# A nanobody against the molybdopterin synthase sulfur carrier subunit

A valine stands out in this site, set between two prolines and the threonine-glycine-glycine tip of the target's tail. The target is the molybdopterin synthase sulfur carrier subunit from unclassified Porticoccaceae, and the binder is a nanobody. All structures and outcomes here are computed predictions, untested by experiment.

Target: MIKLLFFGRLGDFAGDVAPQIEATEGLTPALVRESLAADYPALAAELSQPQVLVSLDQRIARWDQVISDGAELAFLPPVTGG

Starting nanobody: EVQLQASGGGLVQPGGSLRLSCAASGISFDLDFLSWYRQAPGKQREVVATIGSGGRKFYQDSVEGRFTISRDMAKNTVYLQMNSLKPEDTAVYFCNALDDSGDYRDYWGQGTQVTVSS

Co-folded model of the target and the binder:
């Protein structure tokens, strides 16, 4: 299982999203975002904004990084481009 | 007016340490997220460390175990303790404060230069 956390305003869009999801082979943060779009289209749109960060076990990660079983995936709200 | 004042940069040898500070005025650091970013010459600005509400900390993989982000609410200041510095840590470091309330607005400090060289 993979734990899901949504920080800041992203949590306002998460509603009743399950706090854990099944770990599948080759799962990435980008694929998790895509999988949420069917039932949570507003959340998926927010997660697609530029500068939204993802972390795996409190390490900033790439959106195409493979998620290990038992990891914690967190989505952090975006900053401006400065 | 909100202002962030980053300081503490300098020239150090590899393996050395520096502590960056970012003091705020016009805003309280009980905001949702405080971050340090860095930008090396010719590269895009990248996140180094973030501390969120509740004190949860997140680090870029290349600095995990070497850098520590912290905050002092009484001093309205966020810190980046940088240990075991490497030449690849050379960059201008910027602090960012994200206010996830109301209008969803963030603020950037001016950069402070960190140079790690023999």
């Amino acid at each position: 299982m993979i734990k899901l956390l949504f920080f800041g305003r992203l949590g306002d869009f998460a509603g009743d999203v399950a706090p854990q999801i099944e770990a599948t082979e080759g799962l990435t943060p980008a694929l998790v975002r895509e999988s949420l779009a069917a039932d949570y289209p507003a959340l998926a749109a927010e997660l697609s904004q530029p500068q939204v960060l993802v972390s795996l076990d409190q390490r900033i990660a790439r959106w195409d990084q493979v998620i290990s079983d038992g990891a914690e995936l967190a989505f952090l709200p975006p900053v401006t481009g400065g | 007016e909100v202002q962030l004042q980053a300081s503490g940069g300098g020239l150090v040898q590899p393996g050395g340490s520096l502590r960056l500070s970012c003091a705020a005025s016009g805003i309280s650091f009980d905001l949702d997220f405080l971050s340090w970013y860095r930008q090396a010459p010719g590269k895009q600005r990248e996140v180094v460390a973030t501390i969120g509400s509740g004190g949860r900390k997140f680090y870029q993989d290349s600095v995990e175990g070497r850098f520590t982000i912290s905050r002092d609410m009484a001093k309205n200041t966020v810190y980046l303790q940088m240990n075991s510095l490497k030449p690849e840590d050379t960059a201008v470091y910027f602090c960012n404060a994200l206010d996830d309330s109301g209008d969803y607005r963030d603020y950037w400090g001016q950069g402070t230069q960190v140079t790690v060289s023999s």

Numbering runs sequentially along each chain, with no antibody scheme. That valine, target Val79, meets binder Tyr37, Asn96, Asp106 and Trp108. Binder Phe33 and Phe58 cover target Phe7 and Leu76, while the CDR2 backbone pairs with target Gln58 and Ile60. Each round changes the current lead, initially this starting design, and is judged against it.

## CDR3 and the target's tail

Q: Round 1 makes the change D106Q in CDR3. How does it fare?

A: It ranks far worse. Binder Asp106 lies against target Val79 and Thr80, hydrogen-bonding to the threonine's backbone and side chain. With glutamine, the nanobody cannot be placed reliably. A short, charged acceptor probably fits these bonds better than a longer, neutral amide.

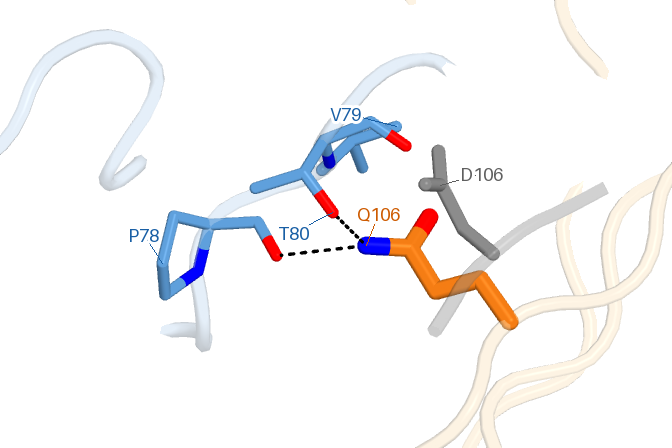
D106Q near target Pro78, Val79 and Thr80, with the old side chain gray, the new one orange and target residues blue. Here and below, any dashes link polar atoms that lie close in one sampled model; some don't hold up in repeat predictions, and the text doesn't count them.

Q: What do D100N and D106T do in round 2?

A: They give a far poorer predicted binder, with no dependable pose. Binder Asp100 normally touches target Gly8 and Arg9 and bonds to the Arg9 backbone. Both changes remove a negative charge from a hydrogen-bonding CDR3 position, so either could be responsible.

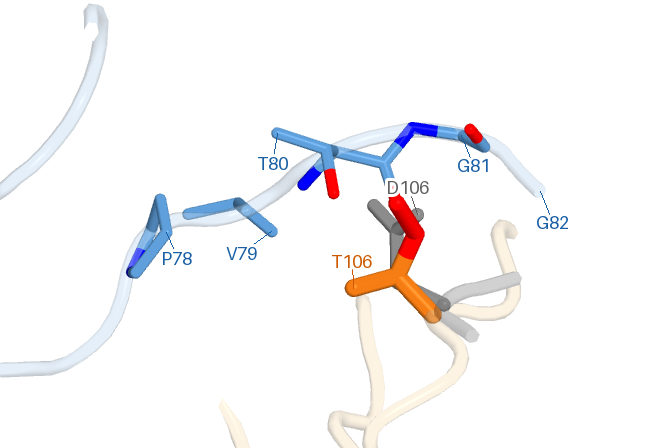
D106T beside the target's tail, Pro78 through Gly82.

Q: Round 3 tries N96K alone. What follows?

A: The change is predicted to destabilize the complex greatly. Binder Asn96, at the base of CDR3, rests on target Val79. The variant's placement is uncertain, but a long, charged lysine plausibly fits badly beside that nonpolar side chain.

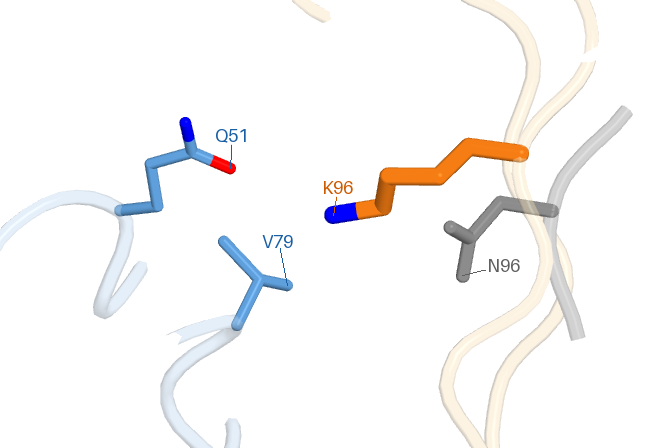
N96K with target Gln51 and Val79.

Q: Where does Y104H leave the design in round 4?

A: It ranks about the same and is not kept. Like the tyrosine, binder His104 contacts target Arg9 and bonds to the Pro78 backbone, but it gives up packing against Pro77 and Pro78. That packing appears dispensable.

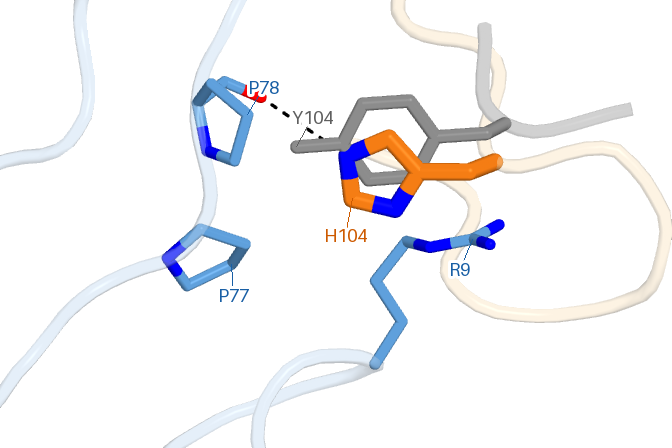
Y104H with target Arg9, Pro77 and Pro78.

Q: Round 5 pairs K57F in CDR2 with D106V. What is the result?

A: The pair is far inferior by the score and yields no trustworthy pose. Binder Lys57 bonds to target Gln58 through its backbone, which phenylalanine could also do, whereas valine cannot replace the side-chain bonds to target Thr80. Round 1 makes D106V the likelier cause, without clearing K57F.

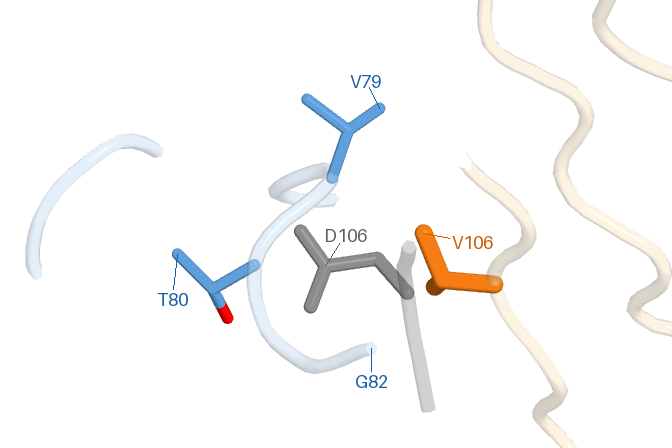
D106V with target Val79, Thr80 and Gly82.

## The target's strands and neighbouring prolines

Q: How do two CDR2 changes, R56F and Y59W, fare in round 6?

A: Together they rank far worse, leaving the binding mode unresolved. Binder Arg56 touches target Phe7, hydrogen-bonds to Gln58 and forms a salt bridge with Glu72; phenylalanine can supply neither polar interaction. Binder Tyr59 pairs with target Gln58 and Ile60 through backbone atoms, which tryptophan shares. This round cannot separate the two effects.

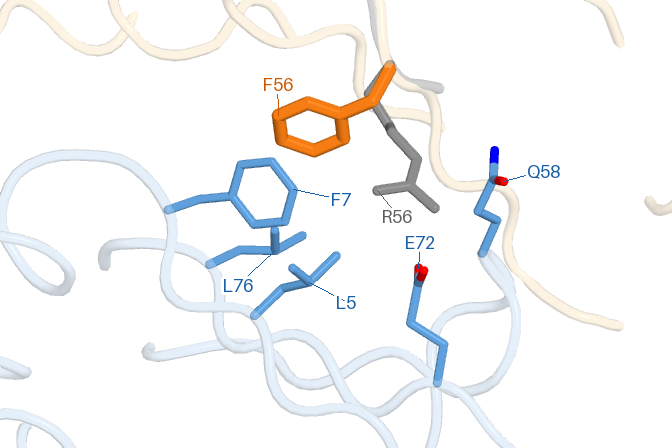
R56F laid onto the earlier pose, near target Phe7, Gln58 and Glu72.

Q: And R56Y with L98F, in round 7?

A: This is a much poorer predicted binder that finds no convincing placement. Tyrosine can hydrogen-bond but has no positive charge to offer target Glu72. In CDR3, binder Leu98 sits on target Pro77, where a bulkier ring may add to the trouble.

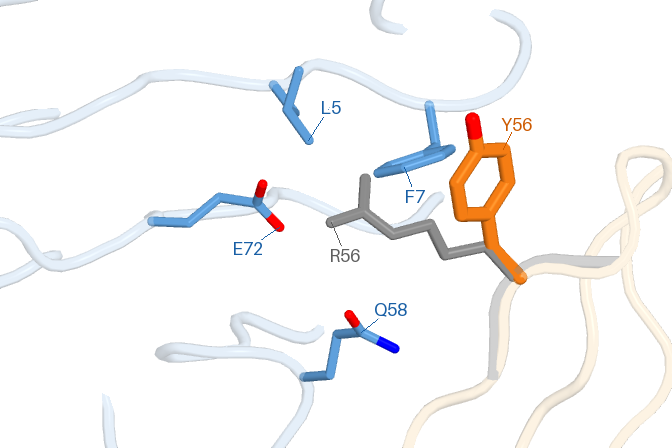
R56Y overlaid on the earlier pose, with target Leu5, Phe7, Gln58 and Glu72.

Q: Round 8 combines R56N and F58S. What happens?

A: The combination is predicted to destabilize the complex severely, and no reliable pose emerges. Binder Phe58 spans target Phe7, Ser55, Gln58 and Leu76. Serine would likely leave that surface uncovered, while asparagine cannot form the salt bridge to target Glu72.

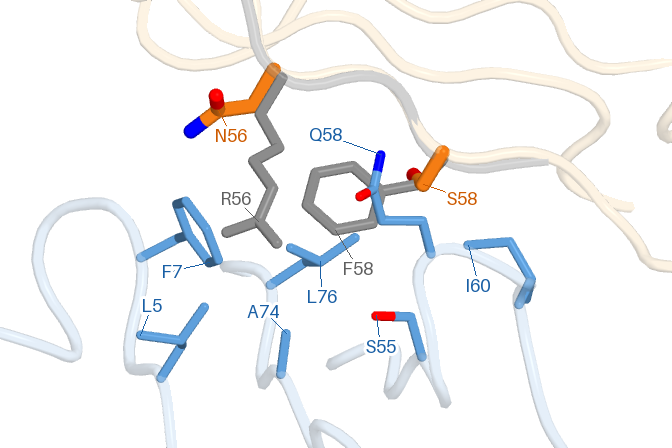
R56N and F58S laid onto the earlier pose, near target Phe7, Ser55, Gln58 and Leu76.

Q: What comes of L98P and Y104S in round 9?

A: The design ranks far worse, with its position on the target undetermined. Both original CDR3 residues contact target Pro77. Proline may distort the binder's loop, and serine is probably too short for the bond to target Pro78 that tyrosine and histidine both make.

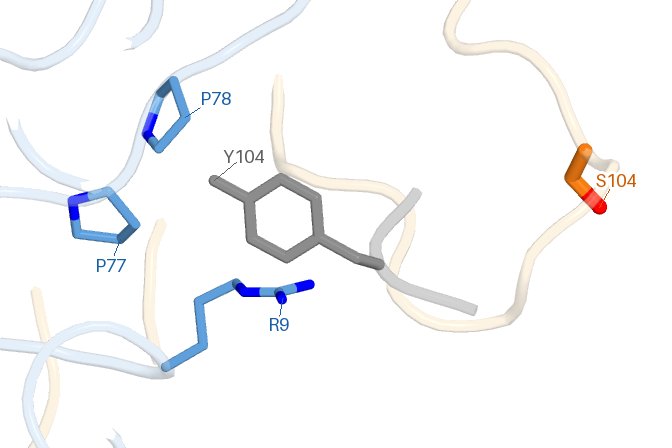
Y104S overlaid on the earlier pose, beside target Arg9, Pro77 and Pro78.

Q: Round 10 joins L31F in CDR1 to Y59W. How does it compare?

A: It ranks better and becomes the current lead. Binder Trp59 keeps the backbone pairing and adds packing against target Gln58 and Arg59, whose long side chains can lie along a broad ring. Binder Arg56 loses its contact with target Phe7 and its hydrogen bond to Gln58. Binder position 31 has no consistent contact before or after, so tryptophan is the more visible explanation, though it is not isolated. In hindsight, R56F looks the likelier problem in round 6.

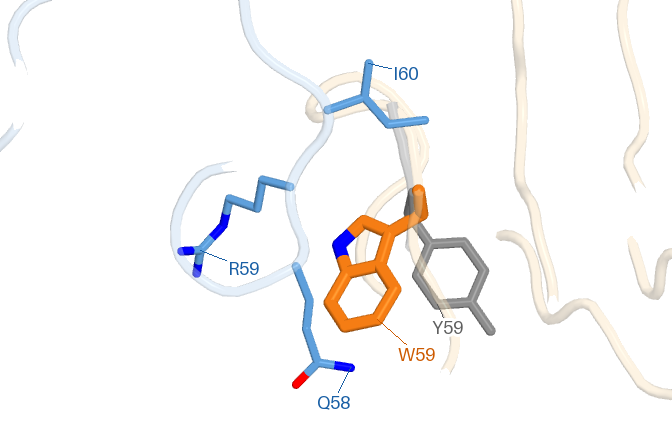
Y59W with target Gln58, Arg59 and Ile60.

## Around target Val79 and Phe7

Q: What does N96D do in round 11?

A: It is inferior by the score. Binder Asp96 only grazes target Val79, and binder Trp108 trades that valine for Gly81. New contacts from binder Leu98 to target Val79 and from binder Arg56 to target Phe7 do not make up the difference. Since lysine also fares poorly here, either charge may be unwelcome beside the valine.

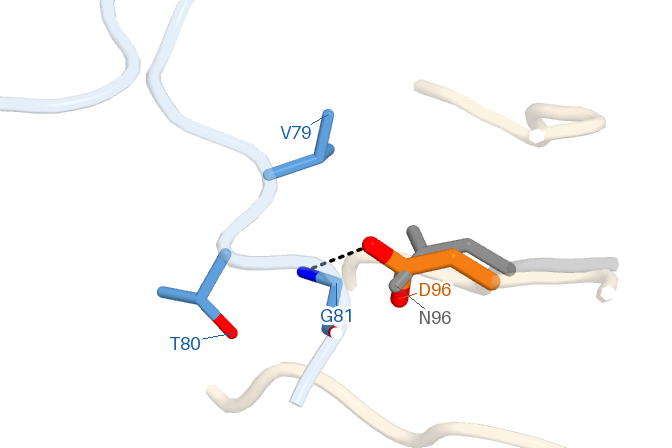
N96D with target Val79, Thr80 and Gly81.

Q: Round 12 puts T50V and G52V into CDR2. What is the effect?

A: The result is a better predicted binder, and both changes carry forward. Binder Val52 reaches target Phe7, where glycine has no lasting contact, and binder Phe33 gains target Gly8. Binder position 50 merely swaps a faint touch on target Leu76 for one on Leu53. Added nonpolar cover for the target's phenylalanine is a plausible reason, but neither valine is tested alone.

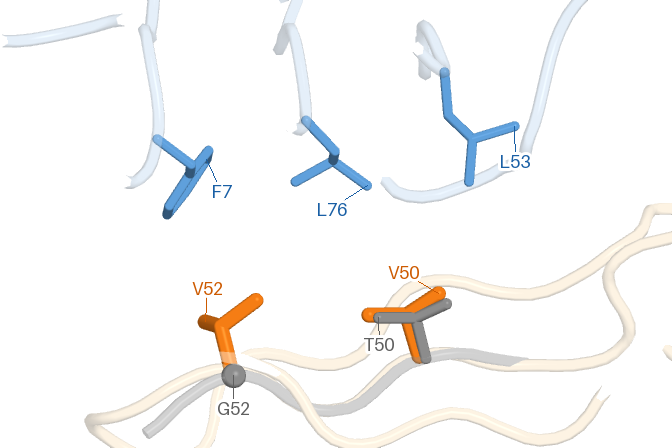
T50V and G52V with target Phe7, Leu53 and Leu76.

Q: How do R56A and N96A fare in round 13?

A: They rank worse. Binder Ala56 loses both target Gln58 and the Glu72 salt bridge, while binder Ala96 scarcely reaches target Val79. Binder Trp108 also lets go of target Gly82 and its bond to the Thr80 backbone. Two regions lose contacts at once, so the cost cannot be assigned to either.

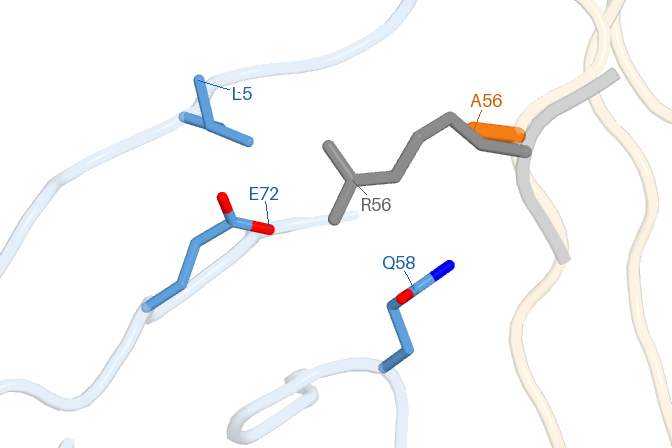
R56A with target Leu5, Gln58 and Glu72.

Q: Round 14 makes F58T and D100W. What results?

A: The variant is far inferior by the score. Binder Phe58 covers target Phe7, Ser55, Gln58, Ala74 and Leu76, whereas threonine meets only Gln58 and Ile60. Binder Trp100 lies against target Gly8, Arg9 and Pro77 but lacks the aspartate's bond to the Arg9 backbone. Uncovering the hydrophobic strand surface probably hurts, and the tryptophan may contribute.

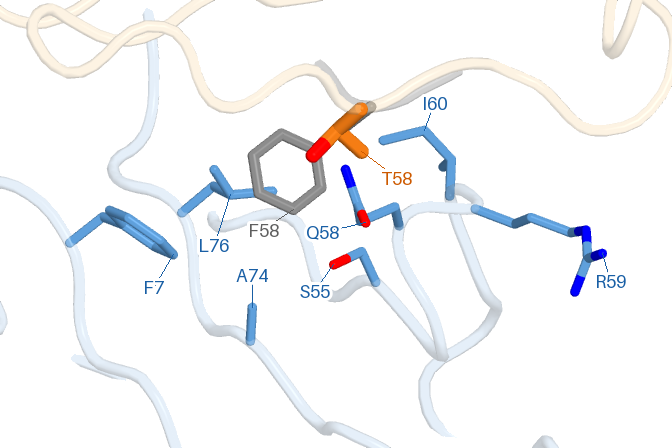
F58T among target Phe7, Ser55, Gln58, Ile60, Ala74 and Leu76.

## CDR1 and the aromatic contacts

Q: What does the single CDR1 change D32V do in round 15?

A: It is predicted to stabilize the complex and joins the current lead. Neither residue makes a persistent target contact, so direct interactions do not explain the gain. Elsewhere, binder framework Arg45 now bonds to the backbones of target Thr80 and Gly81 and rests against the latter. Binder Asp100 releases target Gly8 and Arg9, and binder Tyr104 leaves target Pro77. The nanobody may be settling differently against the tail.

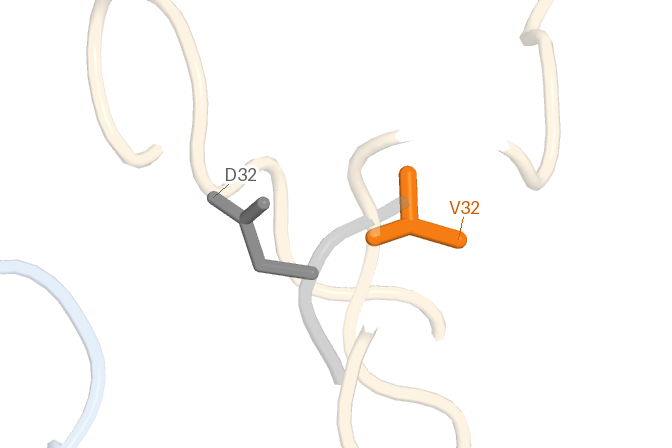
D32V, with no target residue close enough to be drawn.

Q: Round 16 brings F33L and L98F together. How does it rank?

A: It ranks worse. Binder Phe33 in CDR1 touches target Phe7, Gly8 and Pro77, but leucine retains only Pro77. Binder Phe98 meets that same proline without gaining partners, and binder Arg45 loses its hold on target Gly81. Reduced reach at position 33 is a reasonable explanation, although L98F appears in the poorer design of round 7 too.

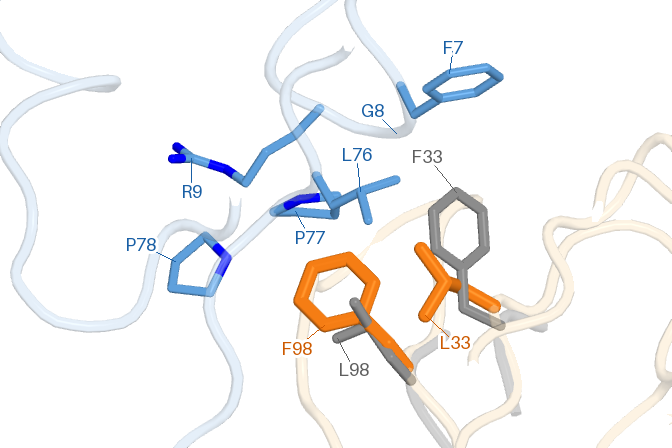
F33L and L98F near target Phe7, Gly8, Leu76 and Pro77.

Q: What about F58V with Y104W, in round 17?

A: This is a poorer predicted binder. Binder Val58 touches target Ser55, Gln58 and Ile60 but abandons Phe7, Ala74 and Leu76. Binder Tyr104 by now contacts target Arg9 and bonds to Asp12; tryptophan drops that bond and adds target Leu10, Pro77 and Pro78. Binder Arg45 loses its bonds to the tail and binder Trp59 leaves target Arg59, although binder Asp61 gains a salt bridge to that arginine. Every smaller residue tried at binder position 58 accompanies a decline, suggesting that the ring matters, but each comes with a second change.

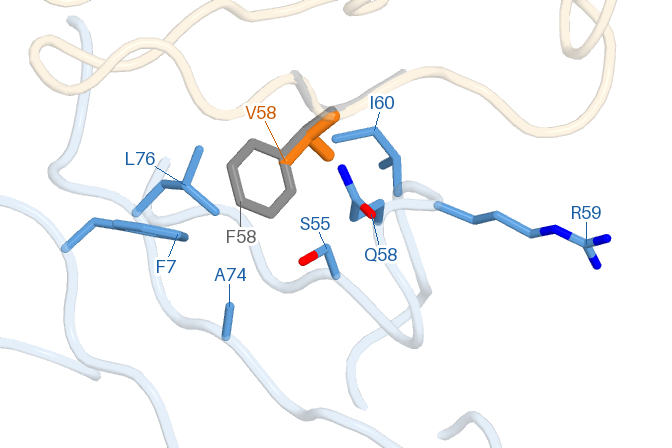
F58V among target Phe7, Ser55, Gln58, Ile60, Ala74 and Leu76.

## The whole interface

The best design is the lead from round 15, carrying L31F, D32V, T50V, G52V and Y59W. It ranks far better than the start, and its interface is predicted with confidence.

Final nanobody: EVQLQASGGGLVQPGGSLRLSCAASGISFDFVFLSWYRQAPGKQREVVAVIVSGGRKFWQDSVEGRFTISRDMAKNTVYLQMNSLKPEDTAVYFCNALDDSGDYRDYWGQGTQVTVSS

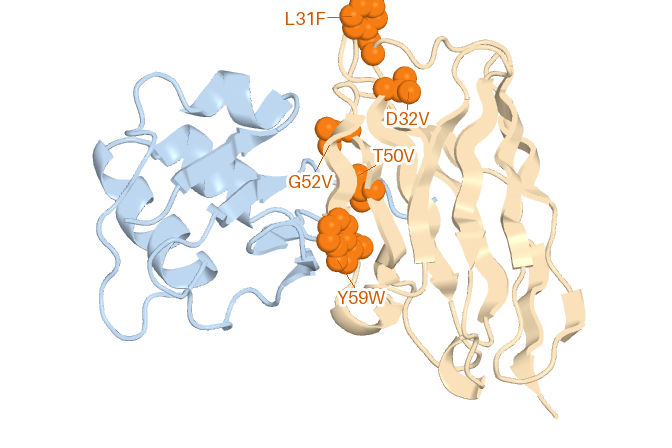
The final complex, with the target pale blue, the binder pale orange and side chains that differ from the start as orange spheres.

Over target Phe7, Ala74, Leu76 and Pro77, the predictions favor nonpolar cover: aromatic rings at binder positions 33 and 58, supported by Val52 and Leu98. Along target Gln58 to Ile60, they favor backbone pairing with a broad ring at binder position 59. Salt bridges flank this region, from binder Arg56 to target Glu72 and from binder Glu64 to target Arg59. Most of these preferences are inferred from paired changes, and binder Glu64 is never varied.

Single changes give firmer guidance. At the tail, the predictions favor binder Asp106 for bonding to target Thr80, and neutral binder Asn96 beside target Val79. They also prefer valine to aspartate at binder position 32, apparently indirectly, while position 104 tolerates histidine in the starting design. They argue against replacing binder Asp106 or Arg56, putting a charge at position 96, or shrinking the rings at 33 and 58.